Mutating a minibinder against a TXK-like kinase

The target is a TXK-like tyrosine-protein kinase from Euteleostomi.

Target sequence: MTRYVLDNQYTSSMGSRFPVKWSPPEVLHFNKFSNKSDVWSFGMLMWEVFSEGKTPFENRSNLEVVEEVTQGGRLYRPHRASAHIYNIMYRCWHERPHGRPSFSELLQIIRLITEEETDT

Starting binder, 67 residues: QKKERKRYRLALEFLEMILEFLANGNSFEEISKLIKLLQKSSDDDFIKKIFKKFRAFLKKKEKIKKQ

This is the structural model for those sequences.
């Protein structure tokens, strides 16, 4: 079932632009889009920013990524990300949508970090 | 080391800007237009690369949302 859905999304030329590597489990498996699925994708953006533009799950197929993410696997901490920054992006990847921070919460957290950097 | 701290600060400023739009409920289309303008105004190759990746991601999200 999951393989059938992923094969349809993964190999179809009409669906070849689907951003599998930036999508949370509920989107990959049930096509359930929400603000919280967007928060997951924002966490992926954070990872790319602090990895200096590396591609998430480089050299992994979309199918391999789906399997890894479904089993609870997550991206490794980027070398340039502090433990605090990594904790933020990791929270964006909570398995359940309601466990992920809101964009308003993320904004508050990032503002505090930015203020800390400005005061130094 | 000054180069790395500058990139870190630029990354935080970029993320704060994007979060301001997302927290206020702006659409991905509105954010994509803003990013295109900011990408043209930036001289930092690191920041331009990130803007390009973010724009590509937003275009994919926008296309999916139409379904």
């Amino acid at each position: 079932m999951t393989r059938y859905v992923l094969d349809n999304q993964y190999t179809s030329s009409m669906g070849s632009r689907f951003p599998v590597k930036w999508s949370p489990p509920e989107v990959l498996h049930f096509n359930k889009f929400s603000n919280k699925s967007d928060v997951w994708s924002f966490g992926m953006l954070m990872w790319e920013v602090f990895s200096e533009g590396k591609t998430p799950f480089e050299n992994r197929s979309n199918l391999e990524v789906v399997e890894e993410v479904t089993q609870g696997g997550r991206l490794y901490r980027p070398h340039r990300a502090s433990a605090h920054i990594y904790n933020i992006m990791y929270r964006c990847w909570h398995e359940r949508p309601h466990g992920r921070p809101s964009f308003s919460e993320l904004l508050q957290i990032i503002r505090l970090i930015t203020e800390e950097e400005t005061d130094t | 080391q000054k180069k790395e701290r500058k990139r870190y600060r630029l990354a935080l400023e970029f993320l704060e800007m994007i979060l301001e739009f997302l927290a206020n409920g702006n659409s991905f289309e509105e954010i994509s237009k803003l990013i295109k303008l900011l990408q043209k105004s930036s001289d930092d190759d690191f920041i331009k690369k990130i803007f390009k990746k973010f724009r590509a991601f937003l275009k994919k999200k926008e296309k999916i949302k139409k379904q």

Every structure and binding outcome here is a computed prediction, not a measurement.

Is K61E likely to strengthen binding? In the starting design, our template, the binder's Lys61 on helix 3 forms a salt bridge with the target's Asp38 and a hydrogen bond to Ser41.

Prediction: No, it is probably neutral, and the template stays. Glu61 loses both bonds and rests against Asp38, which shares its charge. The contacts don't explain why this costs so little.

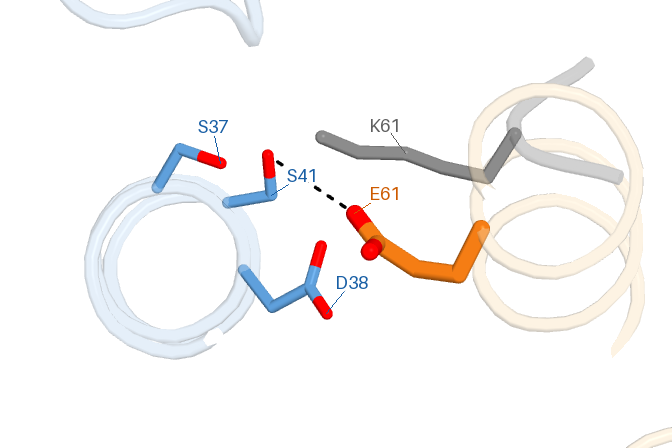
K61E near the target's Ser37, Asp38 and Ser41, with the old side chain gray, the new one orange and target residues blue. The close-ups each come from a single predicted structure, whose polar contacts are dashed; the discussion ignores those that don't recur across predictions.

Does E20K strengthen the binder's hold on the target? Glu20, on helix 1, touches the target's Leu107 and pairs with Arg111.

Prediction: No, binding stays roughly where it was. Lys20 keeps the Leu107 contact but puts a positive charge near Arg111. The binder's Glu16 also pairs with that arginine, which may make Glu20 dispensable.

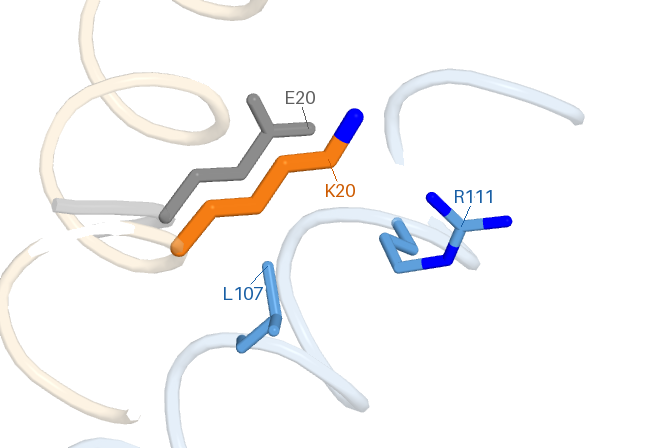
E20K with the target's Leu107 and Arg111.

Is Y8F likely to make the binder stickier? Tyr8, on helix 1, lies against the target's Phe50, Ile85 and Glu117.

Prediction: No, stickiness is likely unchanged. Phe8 stays on Phe50 and trades its other partners for the target's Glu52 and Arg80, suggesting that the hydroxyl adds little.

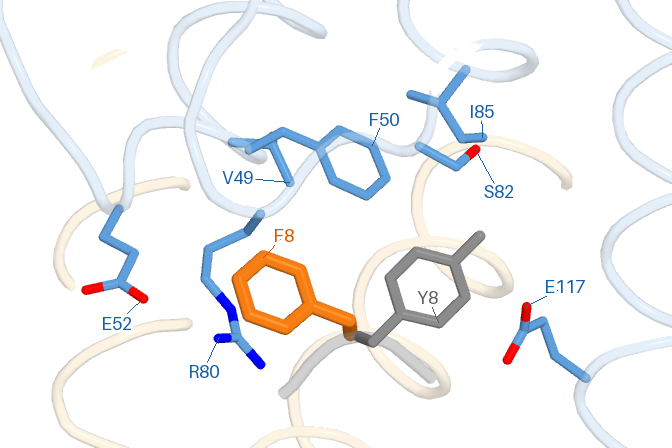
Y8F with the target's Phe50, Glu52, Arg80, Ile85 and Glu117.

Would one expect the R9L mutant to bind less well than the template? Arg9, on helix 1, only grazes the target's Glu117.

Prediction: No, better binding is expected, and this mutant becomes the template. Leu9 settles against Glu117. Elsewhere the binder's Leu15, Phe46 and Ile50 pick up the target's Leu45, Val49 and Glu48 respectively, while some contacts with Phe50 and Arg80 go. The gain may come from this reseating as much as from the leucine itself.

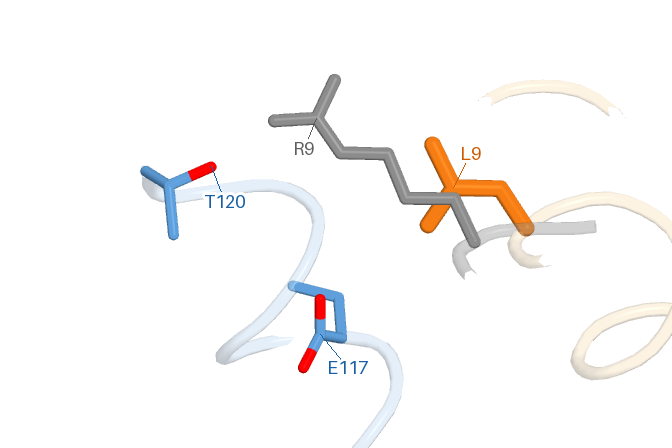
R9L with the target's Glu117 and Thr120.

Is L22F likely to improve binding? Leu22, on helix 1, touches the target's Phe42 and Phe103.

Prediction: Yes, likely, and the template now carries R9L/L22F. Phe22 keeps only Phe103, but the binder's Ile18 takes up Phe42 and its Phe28 meets the target's Asp38. A broad, flat ring may suit this aromatic patch better than a leucine does.

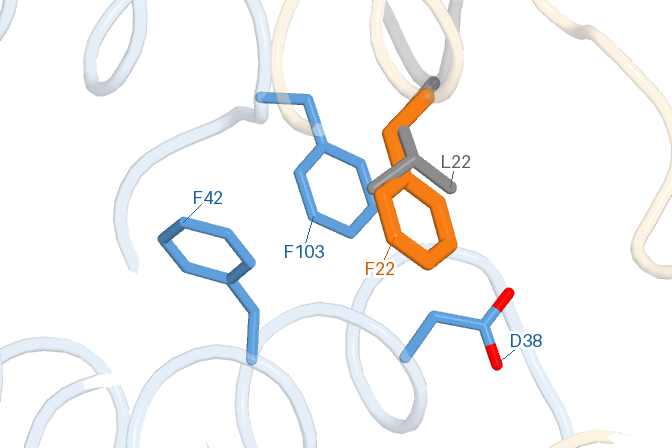
L22F with the target's Asp38, Phe42 and Phe103.

Does F22Q tighten the binder's grip? It replaces the binder's ring beside the target's Phe103 with a flexible amide.

Prediction: No, binding gets much weaker, so Phe22 stays. Gln22 still reaches Phe103, but a polar group is probably a poor partner for that surface. The salt bridge from the binder's Arg7 to the target's Glu52 also goes, as does the contact from its Glu16 to Ile110.

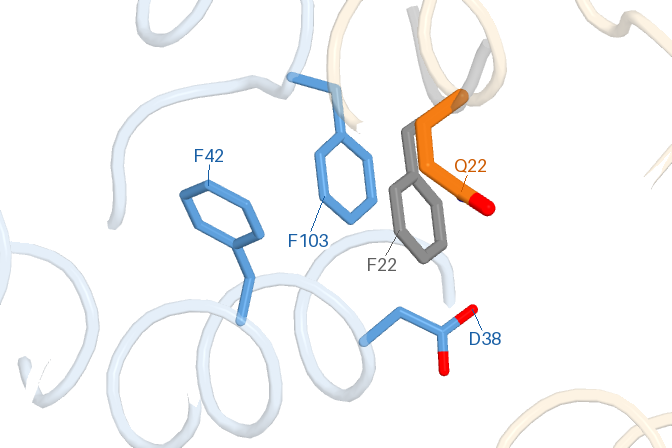
F22Q with the target's Asp38, Phe42 and Phe103.

Is A23W likely to make the binder stickier? Ala23, on helix 1, also sits against the target's Phe103.

Prediction: No, it is likely far less sticky, and Ala23 is kept. Trp23 touches the target's Ser104 instead of Phe103. The helix probably passes too close to the target here to fit much more than a methyl group.

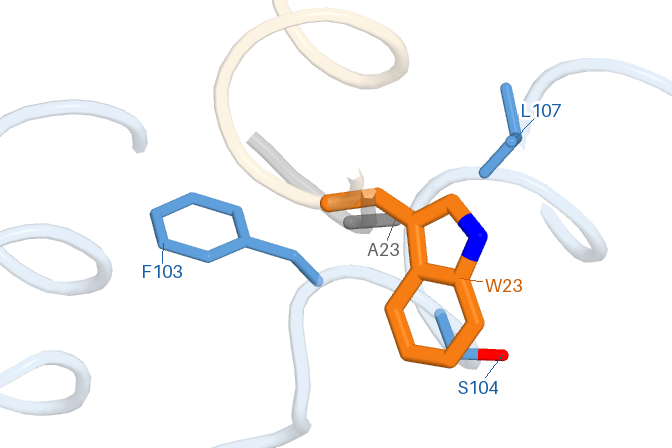
A23W with the target's Phe103, Ser104 and Leu107.

Would one anticipate weaker binding from F54L? Phe54, on helix 3, contacts the target's Trp22, Ser41 and Leu45.

Prediction: Yes, much weaker binding is anticipated, and the template stands. Leu54 reaches only Leu45. The binder's Phe57 gains contacts with the target's Phe42 and Leu45, but apparently cannot make up for the missing ring.

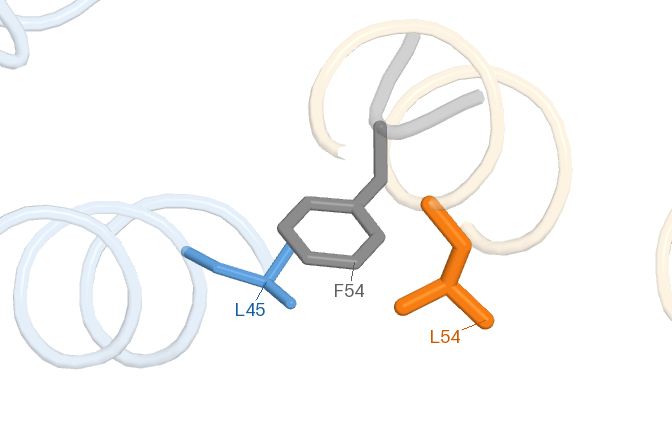
F54L with the target's Leu45, the old binder laid onto the new pose.

Is K61L likely to strengthen binding? In the current template, Lys61 touches the target's Phe33 as well as bonding to Asp38 and Ser41.

Prediction: No, it probably weakens it, so Lys61 remains. Leu61 hardly reaches Asp38 or Ser41, and the binder's Lys65 takes over the salt bridge. Since glutamate was tolerated on the earlier template, this spot may favor a polar side chain more than a particular charge.

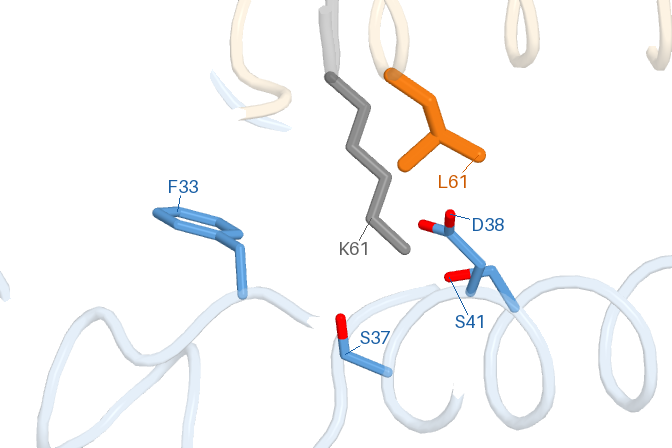
K61L with the target's Phe33, Ser37, Asp38 and Ser41.

Does L19H strengthen the binder's hold? Leu19, on helix 1, nestles among the target's Phe42, Phe103, Leu106, Leu107 and Ile110.

Prediction: No, binding gets far weaker, and the mutation is dropped. The mutant cannot be placed reliably on the target, so there are no new contacts to read. A polar imidazole would probably find no hydrogen-bond partner in such an oily pocket.

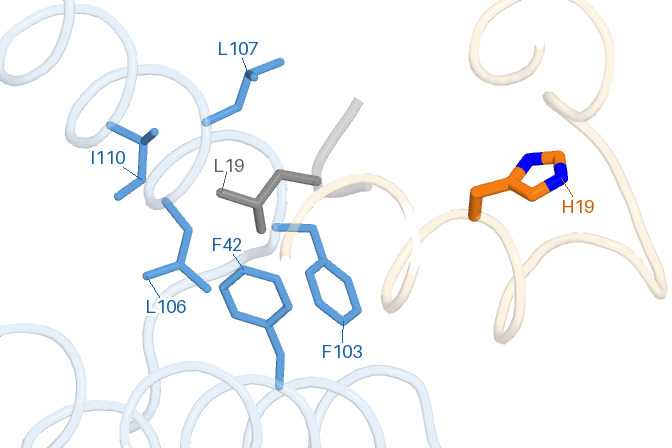
L19H laid onto the template's pose, with the target's Phe42, Phe103, Leu106, Leu107 and Ile110.

Is L12H likely to make the binder stickier? Leu12, on helix 1, leans on the target's Ile113.

Prediction: No, it is likely much less sticky, and Leu12 stays. His12 touches the target's Ile85, Ile113 and Thr114 and hydrogen-bonds to Thr114 and Glu117. However, the binder's Arg5 loses its salt bridge to Glu117, and Leu9 slips off that residue too. The new bonds probably fail to repay these losses and the cost of burying a polar ring.

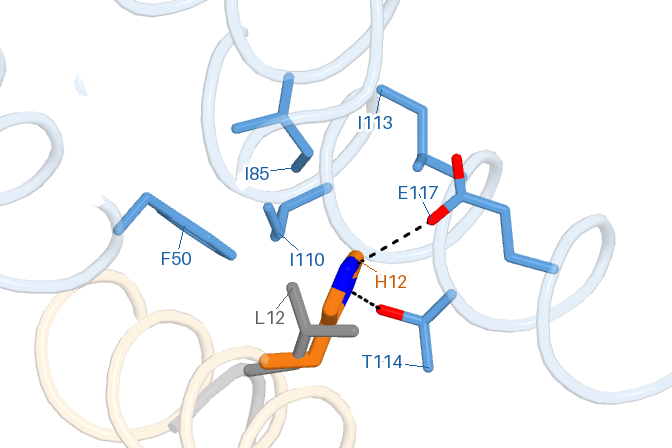
L12H with the target's Ile85, Ile113, Thr114 and Glu117.

Would one expect F54V to bind less well than the template? It puts a short, branched side chain where the binder's Phe54 spans the target's Trp22, Ser41 and Leu45.

Prediction: Yes, far weaker binding is expected, so Phe54 is kept. Val54 scarcely reaches Leu45, and the binder shifts on the target. Together with the leucine result, this suggests that the site needs a ring's size and reach as well as hydrophobicity.

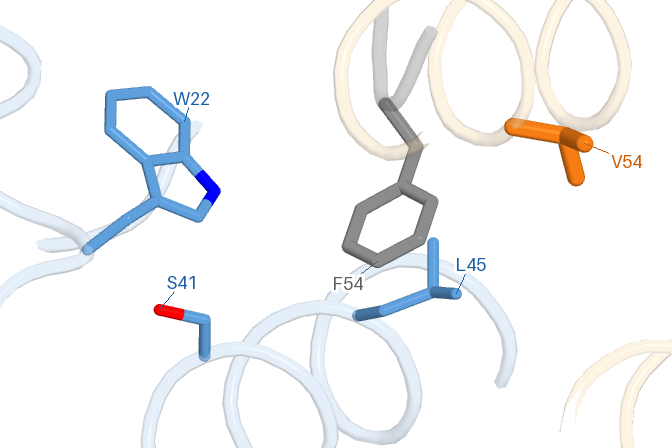
F54V with the target's Trp22, Ser41 and Leu45.

Is E16L likely to strengthen binding? Glu16, on helix 1, lies along the target's Ile110 and Arg111 and forms a salt bridge with the arginine.

Prediction: No, it is probably neutral, leaving the template as it is. Leu16 keeps both neighbors and adds the target's Thr114. Extra nonpolar contact may offset the lost bridge, and the binder's Glu20 is still there to pair with Arg111.

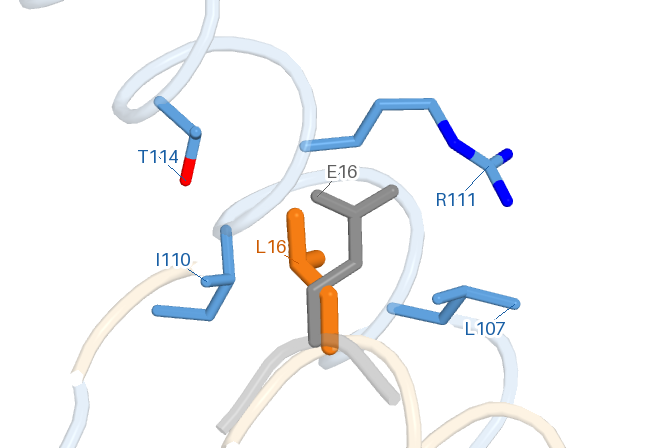
E16L with the target's Leu107, Ile110, Arg111 and Thr114.

Does Y8Q improve the binder's hold? In this template, Tyr8 touches the target's Phe50 and Glu117 and hydrogen-bonds to the latter.

Prediction: No, binding stays about the same, and Tyr8 remains. Gln8 keeps only Phe50. With phenylalanine also tolerated earlier, neither the ring nor the hydroxyl seems essential.

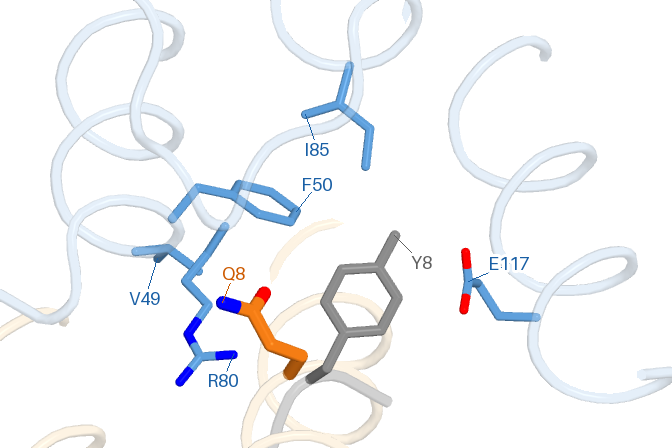
Y8Q with the target's Phe50, Arg80, Ile85 and Glu117.

Is A23D likely to make the binder stickier? It replaces the binder's methyl group against the target's Phe103 with a short acid.

Prediction: No, it is likely far less sticky, and the template is unchanged. Like tryptophan, Asp23 ends up at the target's Ser104 and loses Phe103. Both results fit a tight, nonpolar spot, where a charge would probably be an extra burden.

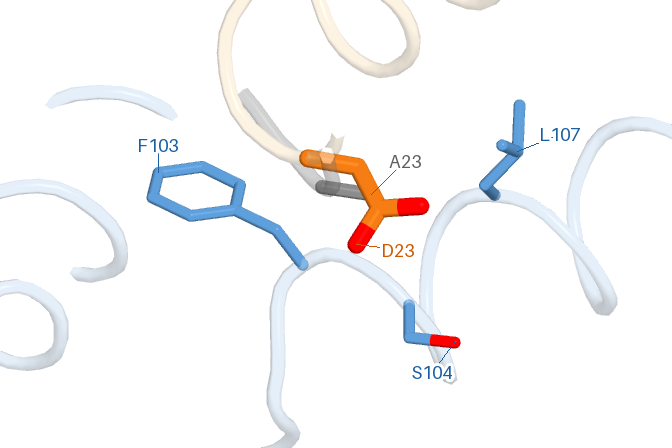
A23D with the target's Phe103, Ser104 and Leu107.

Would one anticipate weaker binding from R5Y? Arg5, on helix 1, forms a salt bridge with the target's Glu117 and a hydrogen bond to its backbone.

Prediction: No, comparable binding is anticipated, and Arg5 stays. Tyr5 hydrogen-bonds to both the backbone and the side chain of Glu117, so a neutral donor can apparently stand in for the charged one.

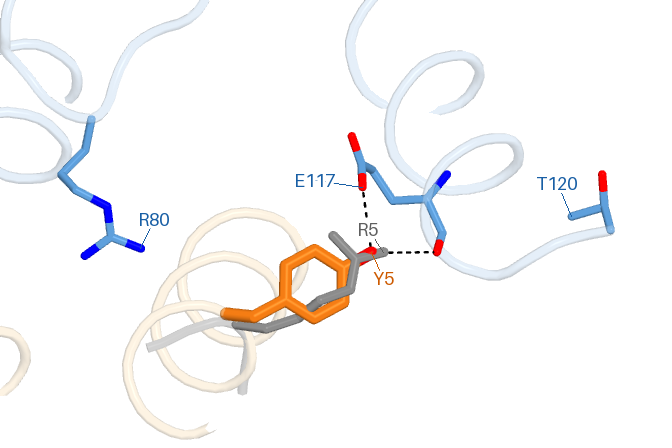
R5Y with the target's Arg80, Glu117 and Thr120.

Is F22N likely to strengthen binding? It puts a short amide where the binder's Phe22 meets the target's Phe103.

Prediction: No, it probably weakens it greatly, and is set aside. Asn22 makes only glancing contact with Phe103, the binder shifts, and its Ala23 loses Phe103 as well. Asparagine is probably both too short and too polar for this patch.

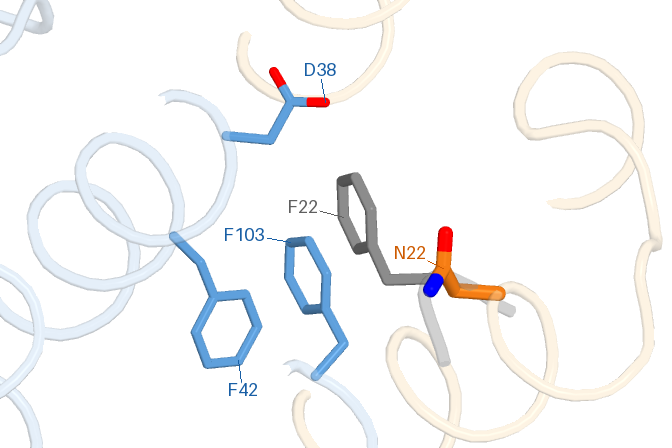
F22N with the target's Asp38, Phe42 and Phe103.

Does F22I strengthen the binder's hold? The side chain facing the target's Phe103 stays hydrophobic but loses its ring.

Prediction: No, binding gets much weaker, so Phe22 stays. Ile22 touches Phe103, but the binder's Ala23 no longer does. Leucine was only a plain step behind phenylalanine, so shape probably matters: isoleucine branches next to the backbone and may sit awkwardly here.

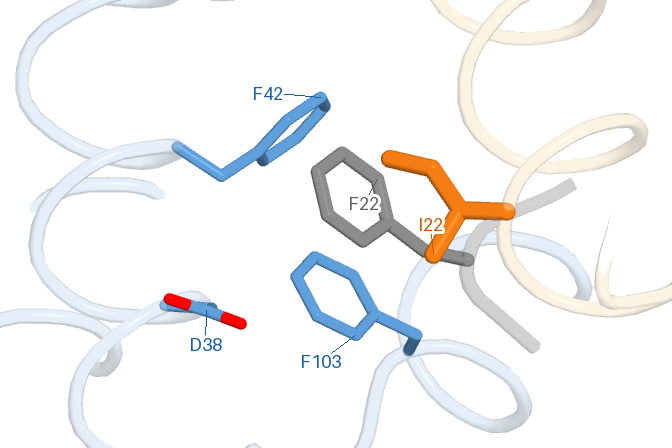
F22I with the target's Asp38, Phe42 and Phe103.

The best design overall is R9L/L22F, which has a confidently modelled interface and is predicted to bind far better than the start.

Final binder: QKKERKRYLLALEFLEMILEFFANGNSFEEISKLIKLLQKSSDDDFIKKIFKKFRAFLKKKEKIKKQ

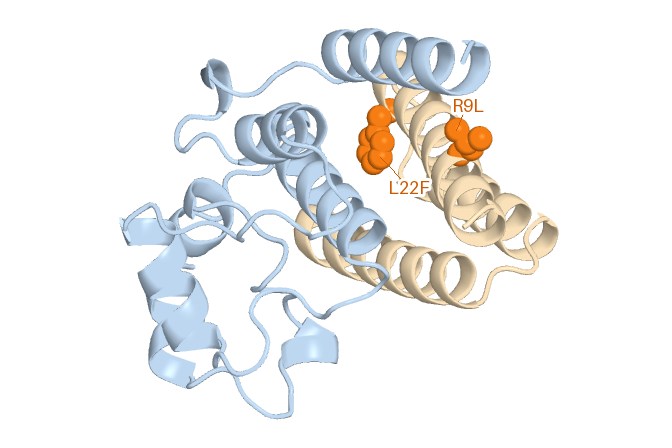
The whole final complex, with the target pale blue, the binder pale orange and the side chains changed from the start as orange spheres.

The predictions favor a binder that covers this target's hydrophobic face with closely fitted side chains. On helix 1, that means leucine at 19 in the pocket around the target's Phe42, Leu106 and Ile110, leucine at 12 against Ile113, and phenylalanine at 22 with a small alanine at 23 against Phe103. Leucine is also preferred to arginine at 9, beside Glu117. On helix 3, they favor phenylalanine at 54, spanning the target's Trp22, Ser41 and Leu45, and a polar residue such as lysine at 61, near Asp38.

Binder positions 5, 8, 16 and 20 look more forgiving, at least when changed singly, and none of the salt bridges directly mutated appears essential by itself. The predictions argue against polar side chains at 12, 19 and 22, even where they add hydrogen bonds, against bulk or charge at 23, and against trading the rings at 22 and 54 for smaller aliphatic side chains.